The target was a DUF1566 domain-containing protein from Pseudidiomarina: MKTMMGVIGIILCMPTAWASTPQWEPCWYGQELTEQGCQGSIALLSAYDARQVLRANSRWRLPTPKEVDDLIATEGFTALRQHASNTNVSHILTDEFMAHGTEFLTTTVHIESGRTELQPWRKPVLVIWINLDRPE

The starting design was a helical minibinder of 69 residues: DKLIRFRLRQLQNLIDRLAERAGDEPAKKLRELLKKIQEKVDAGDDEAAEEEIEDLIAEIMDVFAQAQQ

Predicted starting complex, target first:
């Protein structure tokens, strides 16, 4: 016997935080969006190189591991995954890192499994930015 | 907020590690930048502090990269 009374509760919280989906760039770094979709070669970046690009491009930021995990679960990611399969690289860079000995390790997310993995900060991986230029 | 202060503490620890490895001179500028960010957090300007944190991270990595040459 199952009780349905537990589901009558009113959801009073308006979760505006998760309604603020980040504005993803439509293509992997190095590609351009055309009428035929993303075209061109994917430019892999290490965490070090990605941070240097960001210093010159204030309109972008790196995604968090959670944001990447959410992106991977979307239907729109199917095309991005297909393009990435041509690169022999299956990990996406995130903004998370830690010091380890005399180096940094960066958190990356696997495009197929969604599993996180630490990578050396100089290892080139897939990069997709979040665009900070939003309509008001 | 607690999250931004936790990140600042982690950045302080990274700068201290850099000073131990490469000497105090490369770390001096980074500590001054971190201090300015702490002042913005104390003034409640978290958005400006977050932008400067990203710049500081890139600068720390650049100093580490040059120290390894």
């Amino acid at each position: 016997m199952k009780t349905m009374m537990g589901v009558i509760g009113i959801i009073l919280c308006m979760p505006t935080a998760w309604a603020s989906t980040p504005q993803w760039e439509p293509c992997w770094y190095g590609q351009e969006l055309t009428e035929q979709g993303c075209q061109g070669s994917i430019a892999l970046l290490s965490a070090y190189d990605a941070r240097q690009v960001l210093r010159a491009n204030s309109r972008w930021r790196l995604p968090t591991p959670k944001e990447v995990d959410d992106l991977i679960a979307t239907e729109g990611f199917t095309a991005l995954r297909q393009h990435a399969s041509n690169t022999n690289v299956s990990h996406i860079l995130t903004d998370e890192f830690m010091a380890h000995g005399t180096e940094f390790l960066t958190t990356t997310v696997h495009i197929e499994s969604g599993r996180t993995e630490l990578q050396p900060w100089r290892k080139p991986v897939l990069v997709i930015w979040i665009n900070l230029d939003r309509p008001e | 907020d607690k999250l931004i202060r936790f990140r600042l503490r982690q950045l302080q620890n990274l700068i201290d590690r850099l000073a131990e490895r490469a000497g105090d001179e490369p770390a001096k500028k980074l500590r001054e930048l971190l201090k300015k960010i702490q002042e913005k957090v104390d003034a409640g300007d978290d958005e400006a502090a977050e932008e400067e944190i990203e710049d500081l991270i890139a600068e720390i990595m650049d100093v580490f990269a040059q120290a390894q040459q």

The target site joined a helix bearing Tyr48, Arg51 and Arg55 to strands bearing Phe97, Met98, Ala99 and Phe104, with Thr102, Trp121 and Arg122 in loops. All structures and effects on binding described here came from computation rather than experiment.

At the start, the binder's third helix laid Ile57, Met61, Phe64 and Ala65 against the target's aromatic rings. Its Glu54, Glu59 and Asp62 paired with the arginines of the target helix, and its Gln68 hydrogen-bonded to the loops. From the binder's first helix, Leu14 touched target Phe104 and Arg21 touched target Thr102. Each round altered the best design so far, called the template.

Round 1 changed binder Ala58 to Arg, in the third helix, and scored far below the start. The alanine had rested against target Arg51 and Arg55, and with arginine there the binder could not be placed reliably. A long, positive side chain probably met both repulsion and crowding. The change was dropped.

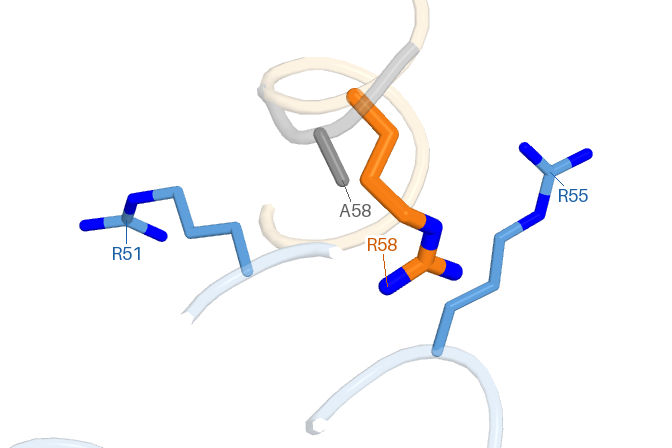
Binder Ala58 to Arg beside target Arg51 and Arg55, with the old side chain gray, the new one orange and target residues blue. Only one of the repeated predictions is pictured each time, with dashes for its possible hydrogen bonds; the text counts only contacts that most of the models share.

Round 2 combined binder Arg17 to Lys with Ala58 to Trp and was predicted to weaken binding. Arg17, in the first helix, had only grazed target Ala99, and the variant had no dependable pose. An indole may have fitted poorly against target Arg51 and Arg55, although neither change was isolated. The starting design remained the template.

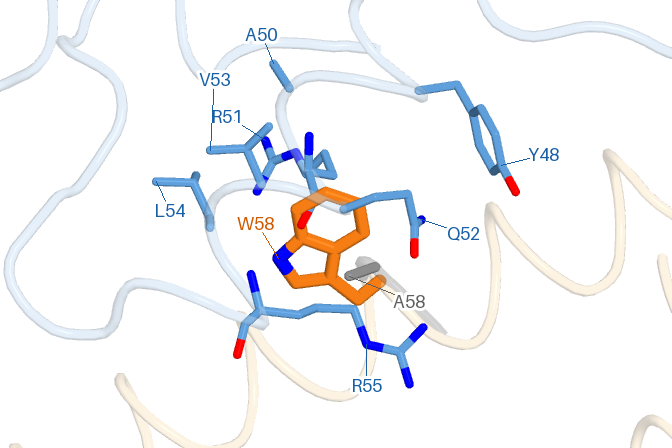
An overlay of binder Ala58 to Trp with target Tyr48 and Ala50 through Arg55.

Round 3 changed binder Phe6 to Arg, Arg17 to Leu and Ala58 to Asp, and it scored above the template. Asp58 formed salt bridges with target Arg51 and Arg55, where alanine had offered only packing. Leu17 settled against target Thr102 and Glu103, while position 6 made no lasting contact before or after. Charge pairing and closer packing plausibly both helped, but their shares could not be separated.

The binder also shifted, bringing its Leu11 onto target Phe97 and its Phe64 onto target Trp121. Binder Glu59 lost target Arg55, binder Met61 left target Phe97, and binder Gln68 let go of the target's Thr102 backbone. All three changes were carried forward.

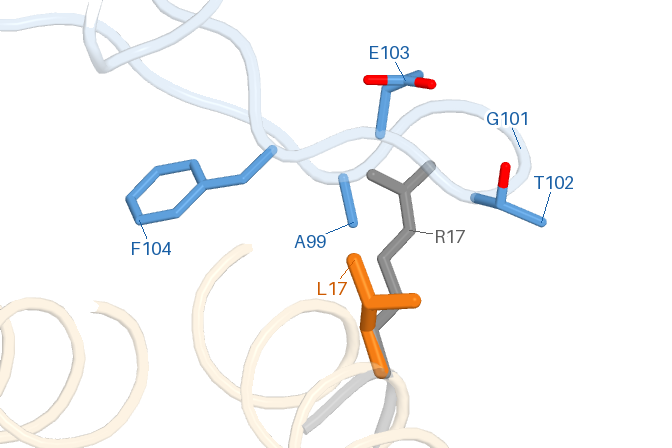
An overlay of binder Arg17 to Leu with target Ala99 and Gly101 through Phe104.

In round 4, binder Ile57 to Arg was predicted to weaken binding greatly. The isoleucine had lain against target Arg51 and Phe97, and no convincing complex emerged without it. Arginine likely spoiled a nonpolar contact with the ring while bringing like charges together. Ile57 stayed.

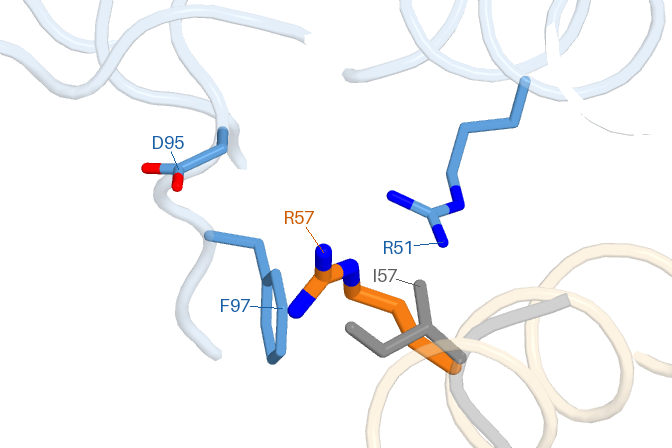
An overlay of binder Ile57 to Arg with target Arg51, Asp95 and Phe97.

Round 5 changed Leu11 to Lys and Arg21 to Gln in the binder's first helix, and scored far below the template. Leu11 had covered target Phe97, and Arg21 had by then been hydrogen-bonding to the backbone of target Thr102. The variant's position was uncertain. Either a charge beside the ring or glutamine's shorter reach could have been responsible, and neither change was kept.

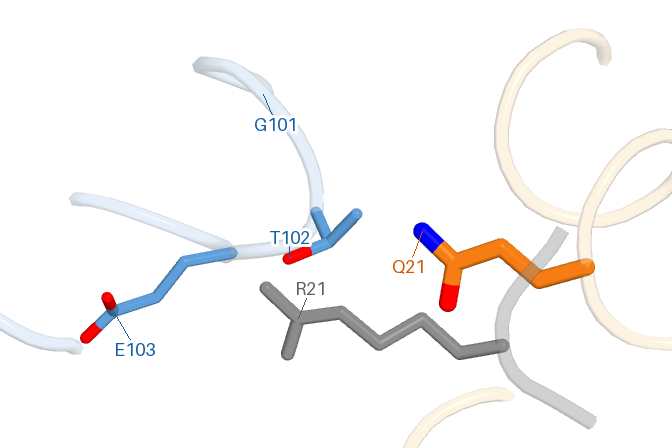
Binder Arg21 to Gln near target Gly101, Thr102 and Glu103.

Binder Ala65 to Gly, in round 6, scored far below the template and was discarded. The alanine's methyl group had touched target Tyr48, and the glycine variant found no settled placement. Glycine removes that group and tends to destabilize helices, so the cost may have involved both packing and local structure.

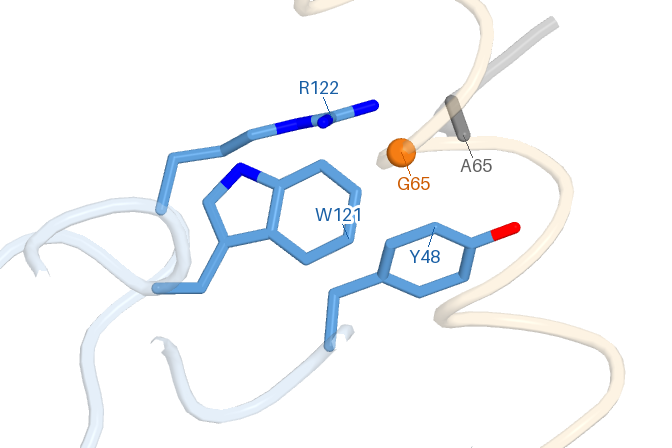
An overlay of binder Ala65 to Gly with target Tyr48, Trp121 and Arg122.

Round 7 paired binder Glu54 to Leu with Ile57 to Thr, which was predicted to weaken binding sharply. Glu54 had formed a salt bridge with target Arg51, next to the isoleucine's contact with target Phe97. No trustworthy pose remained. Leucine cannot pair with a charge, and threonine offers less nonpolar surface, so either loss might have mattered. The template was unchanged.

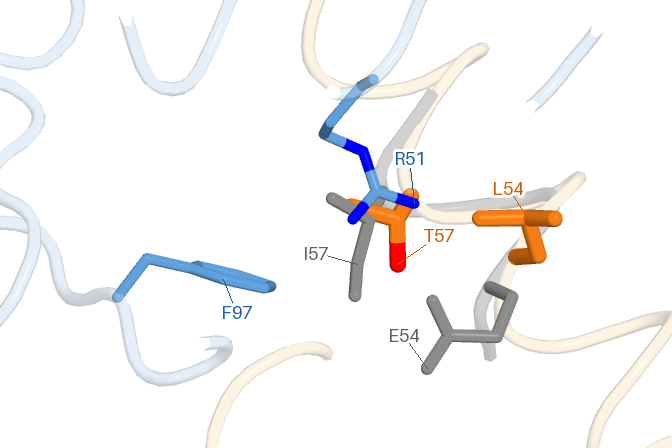
Binder Ile57 to Thr and Glu54 to Leu with target Arg51 and Phe97.

Round 8 tried binder Arg21 to Ser and Ile57 to Glu, and the pair scored far below the template. The modelled arrangement was unreliable. Serine was probably too short to hold the backbone of target Thr102. Glutamate could in principle have paired with target Arg51, but seemed a poor replacement for isoleucine against target Phe97. Both were set aside.

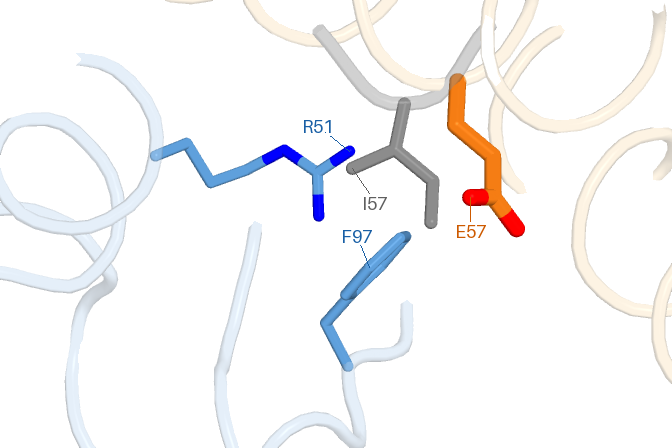
Binder Ile57 to Glu with target Arg51 and Phe97.

In round 9, binder Arg7 to Tyr, Asp62 to Glu and Phe64 to Tyr together were predicted to weaken binding greatly. Arg7 had brushed target Asp95 and Phe97, Asp62 had paired with target Arg55, and Phe64 had nestled against target Phe104 and Trp121. The variant gave no clear pose and was dropped. A longer acid or a hydroxyl among the rings might have disturbed the fit, but no single cause could be assigned.

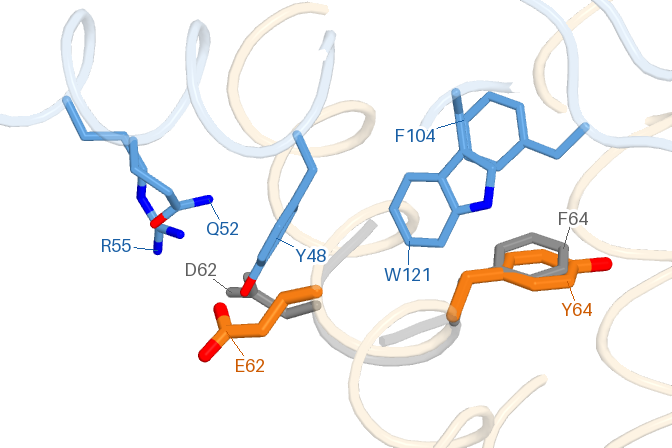
An overlay of binder Phe64 to Tyr and Asp62 to Glu with target Tyr48, Gln52, Arg55, Phe104 and Trp121.

Round 10 changed binder Leu14 to Val and scored far below the template. Leucine had spanned target Phe97, Met98, Ala99 and Phe104, and valine kept all but Ala99. The binder moved, however, so that its Leu17 and Arg21 lost their hold around target Thr102, and its Arg7 approached the like charge of target Arg51. New contacts from binder Arg6 to target Asp95 and from binder Phe64 to target Ala99 evidently did not compensate. Leucine's extra reach seemed to set the seating of the first helix, and it was retained.

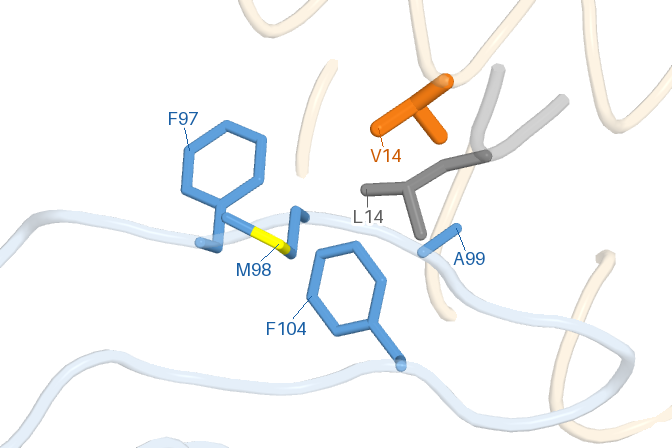
Binder Leu14 to Val with target Phe97, Met98, Ala99 and Phe104.

Binder Gln68 to Glu, in round 11, was predicted to strengthen binding. Near the end of the third helix, glutamine had been making only glancing contact with target Trp121 and Arg122. Glutamate hydrogen-bonded to that tryptophan and formed a salt bridge with the arginine. Since the two side chains are almost the same size, the added charge was the likely cause. Elsewhere, binder Met61 regained target Phe97 as binder Leu11 left it. Glu68 joined the template.

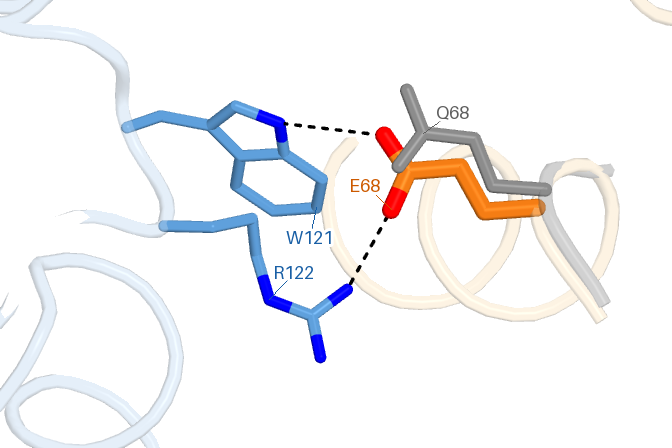
Binder Gln68 to Glu with target Trp121 and Arg122.

Round 12 changed binder Asp58 to Glu and Ala65 to Ile, scoring far below the new template. Asp58 had bridged target Arg51 and Arg55, and Ala65 had met target Tyr48, but the variant could not be positioned with confidence. The longer acid may have misplaced its charge, or isoleucine, which branches next to the backbone, may have suited the helix poorly. Neither was adopted.

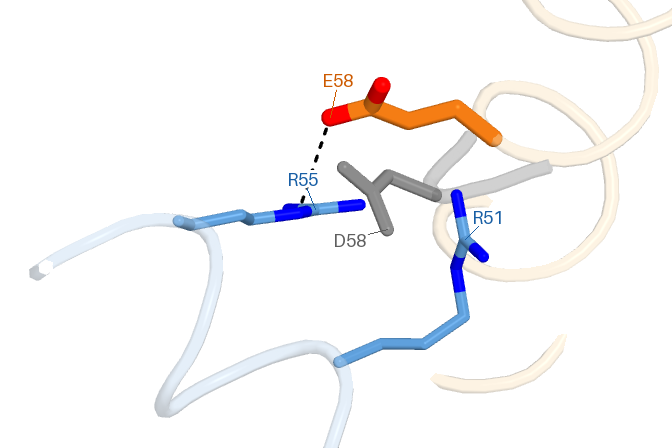
Binder Asp58 to Glu with target Arg51 and Arg55.

Round 13 repeated binder Ala65 to Gly, now alongside Glu68, and was predicted to weaken binding greatly. This time the contacts could be read: glycine lost target Tyr48 and only skimmed target Trp121 and Arg122. That supported the idea that this position needed a side chain against the tyrosine. Alanine stayed.

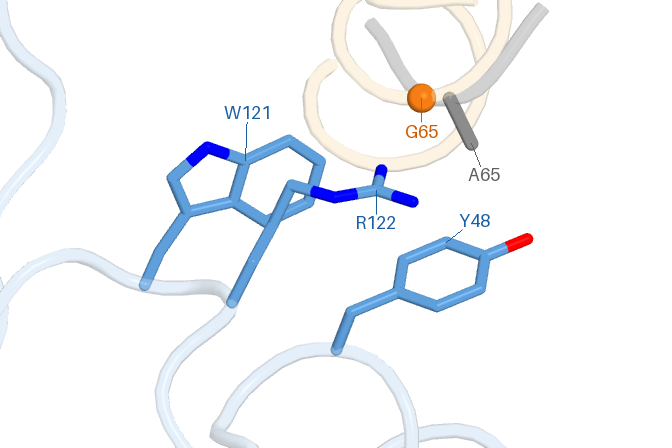
Binder Ala65 to Gly with target Tyr48, Trp121 and Arg122.

In round 14, binder Ile57 to Met, Phe64 to Met and Glu68 to Lys scored far below the template. Each methionine kept its predecessor's partners, but Lys68 no longer engaged target Trp121 or Arg122, and binder Met61 slipped off target Phe104. Charge reversal beside an arginine was the most obvious explanation, although the flexible methionines may also have packed less well. None was carried forward.

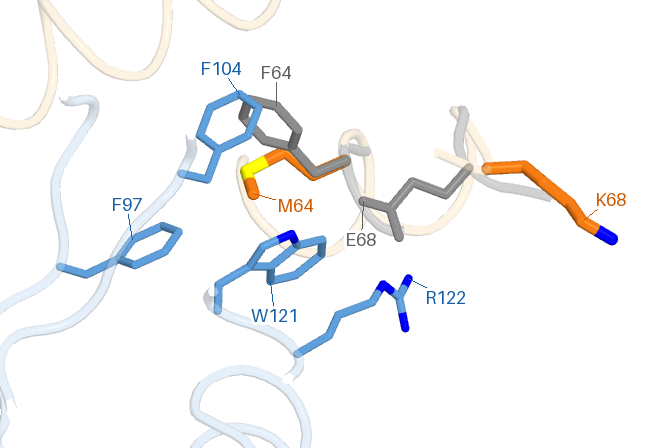
Binder Phe64 to Met and Glu68 to Lys with target Phe97, Phe104, Trp121 and Arg122.

Round 15 changed binder Asp58 to Trp, with a large predicted weakening of binding. The aspartate's salt bridges to target Arg51 and Arg55 gave way to an ill-defined complex. Tryptophan can stack against arginine, but here that apparently could not replace a compact negative charge. The template kept Asp58.

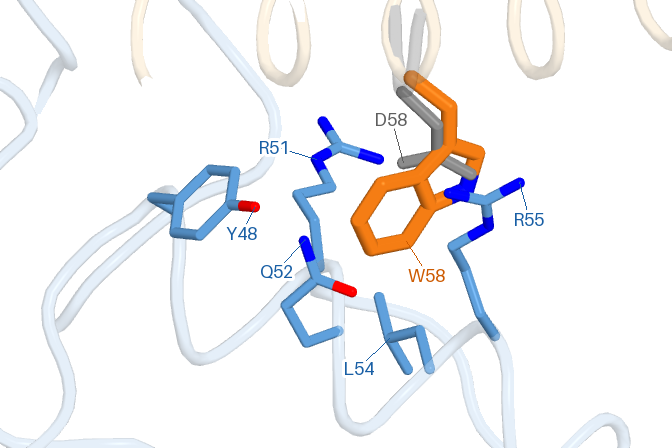
Binder Asp58 to Trp with target Tyr48, Arg51, Gln52, Leu54 and Arg55.

Round 16 reverted binder Leu17 to Arg and Asp58 to Ala, and scored far below the template. Leu17 had been lying across target Ala99, Thr102, Glu103 and Phe104. Without it and the aspartate's charge pairing, no credible pose was found. Binder Arg6 was still present, suggesting that the gain in round 3 owed more to one or both of the other changes. The reversions were rejected.

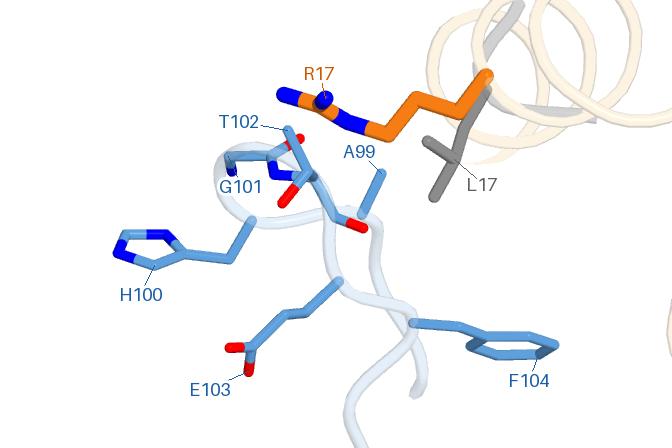
An overlay of binder Leu17 to Arg with target Ala99 through Phe104.

Binder Gln10 to Glu, Phe64 to Tyr and Ala65 to Gly made up round 17 and were predicted to weaken binding severely. Gln10 had lightly touched target Glu96, Phe97 and Met98, while the other two had sat against the target's rings. The variant's placement was unresolved, and it was dropped. Glycine alone had already been costly, so little could be inferred about the glutamate or tyrosine.

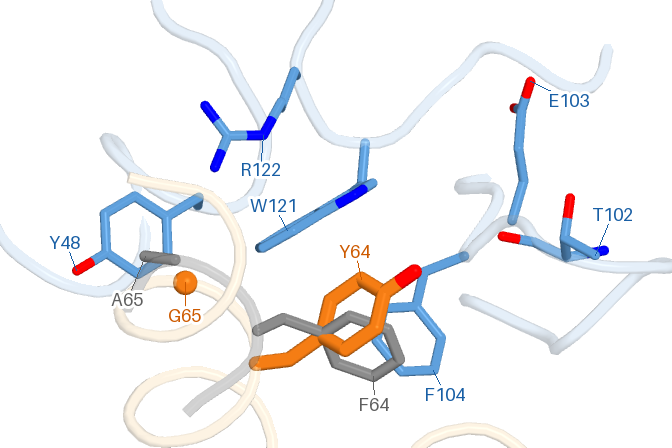
Binder Phe64 to Tyr and Ala65 to Gly with target Tyr48, Phe104, Trp121 and Arg122.

Round 18 changed binder Leu14 to Tyr, Leu17 to Gln and Ala65 to Val, and scored far below the template. The leucines had shared target Ala99 and Phe104, and their replacements yielded no reliable complex. Tyrosine may have been too large and glutamine too polar for that surface, while valine, facing target Tyr48, is a poorer helix former than alanine. These possibilities remained entangled, and the template stood.

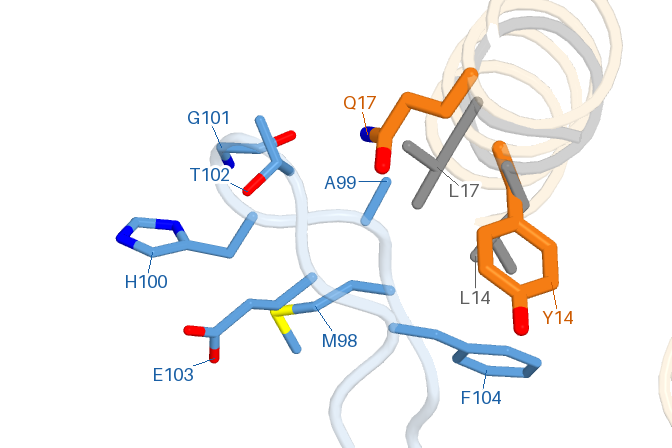
An overlay of binder Leu14 to Tyr and Leu17 to Gln with target Met98 through Phe104.

Round 19 combined binder Gln10 to Asn with Ala65 to Leu and scored above the template. Asn10 sat against target Met98, which glutamine had scarcely reached. Leu65 kept the contact with target Tyr48, while binder Leu17 lost target Phe104. Leucine plausibly covered more of the tyrosine while suiting a helix better than isoleucine or valine, but either change could have supplied the gain. Both were kept.

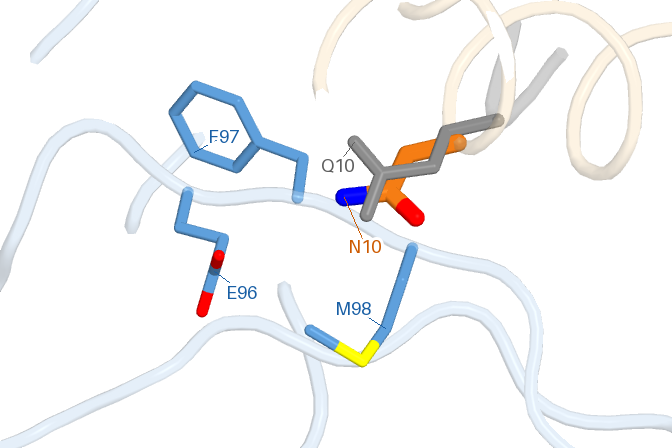
Binder Gln10 to Asn with target Glu96, Phe97 and Met98.

The design from round 19 was the best overall and scored far above the start, with a confidently modelled interface. It carried Phe6 to Arg, Gln10 to Asn, Arg17 to Leu, Ala58 to Asp, Ala65 to Leu and Gln68 to Glu.

Its sequence was: DKLIRRRLRNLQNLIDLLAERAGDEPAKKLRELLKKIQEKVDAGDDEAAEEEIEDLIDEIMDVFLQAEQ

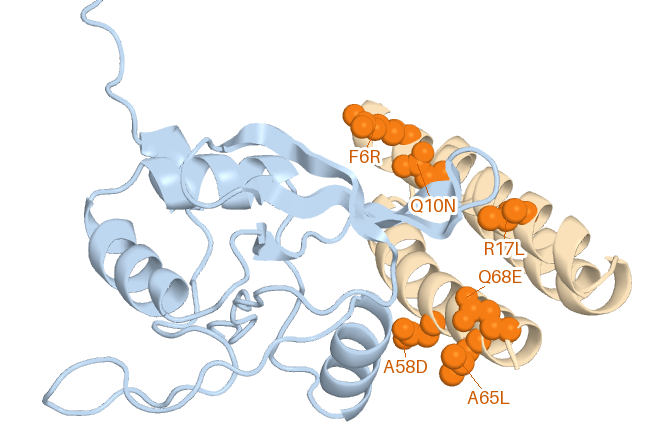
The whole final complex, with the target pale blue, the binder pale orange and side chains that differ from the start as orange spheres.

The predictions favored a nonpolar binder face over the target's aromatic rings, bordered by acids facing its arginines. On the binder's third helix, that meant Ile57 against target Phe97, Phe64 against target Phe104 and Trp121, and a helix-friendly leucine or alanine at 65 against target Tyr48. Binder Met61 lay among all these rings but was never varied. The best-supported charges were binder Asp58, beside target Arg51 and Arg55, and binder Glu68, beside target Trp121 and Arg122. Binder Glu54 and Asp62 completed the acidic border, though neither was tested alone.

On the binder's first helix, the predictions favored leucine at 14 across the target strands and, less certainly, Leu17 and Arg21 at the target's Thr102 loop. Binder Asn10 against target Met98 and binder Arg6, which ended up paired with target Glu96, were of unproven individual value. The clearest things to avoid in the binder were arginine at 57 or 58, tryptophan at 58, the shorter valine at 14 and glycine at 65. Polar residues at 57, tyrosine at 64 and lysine at 68 were also disfavored, although, apart from arginine at 57, they were seen only alongside other changes.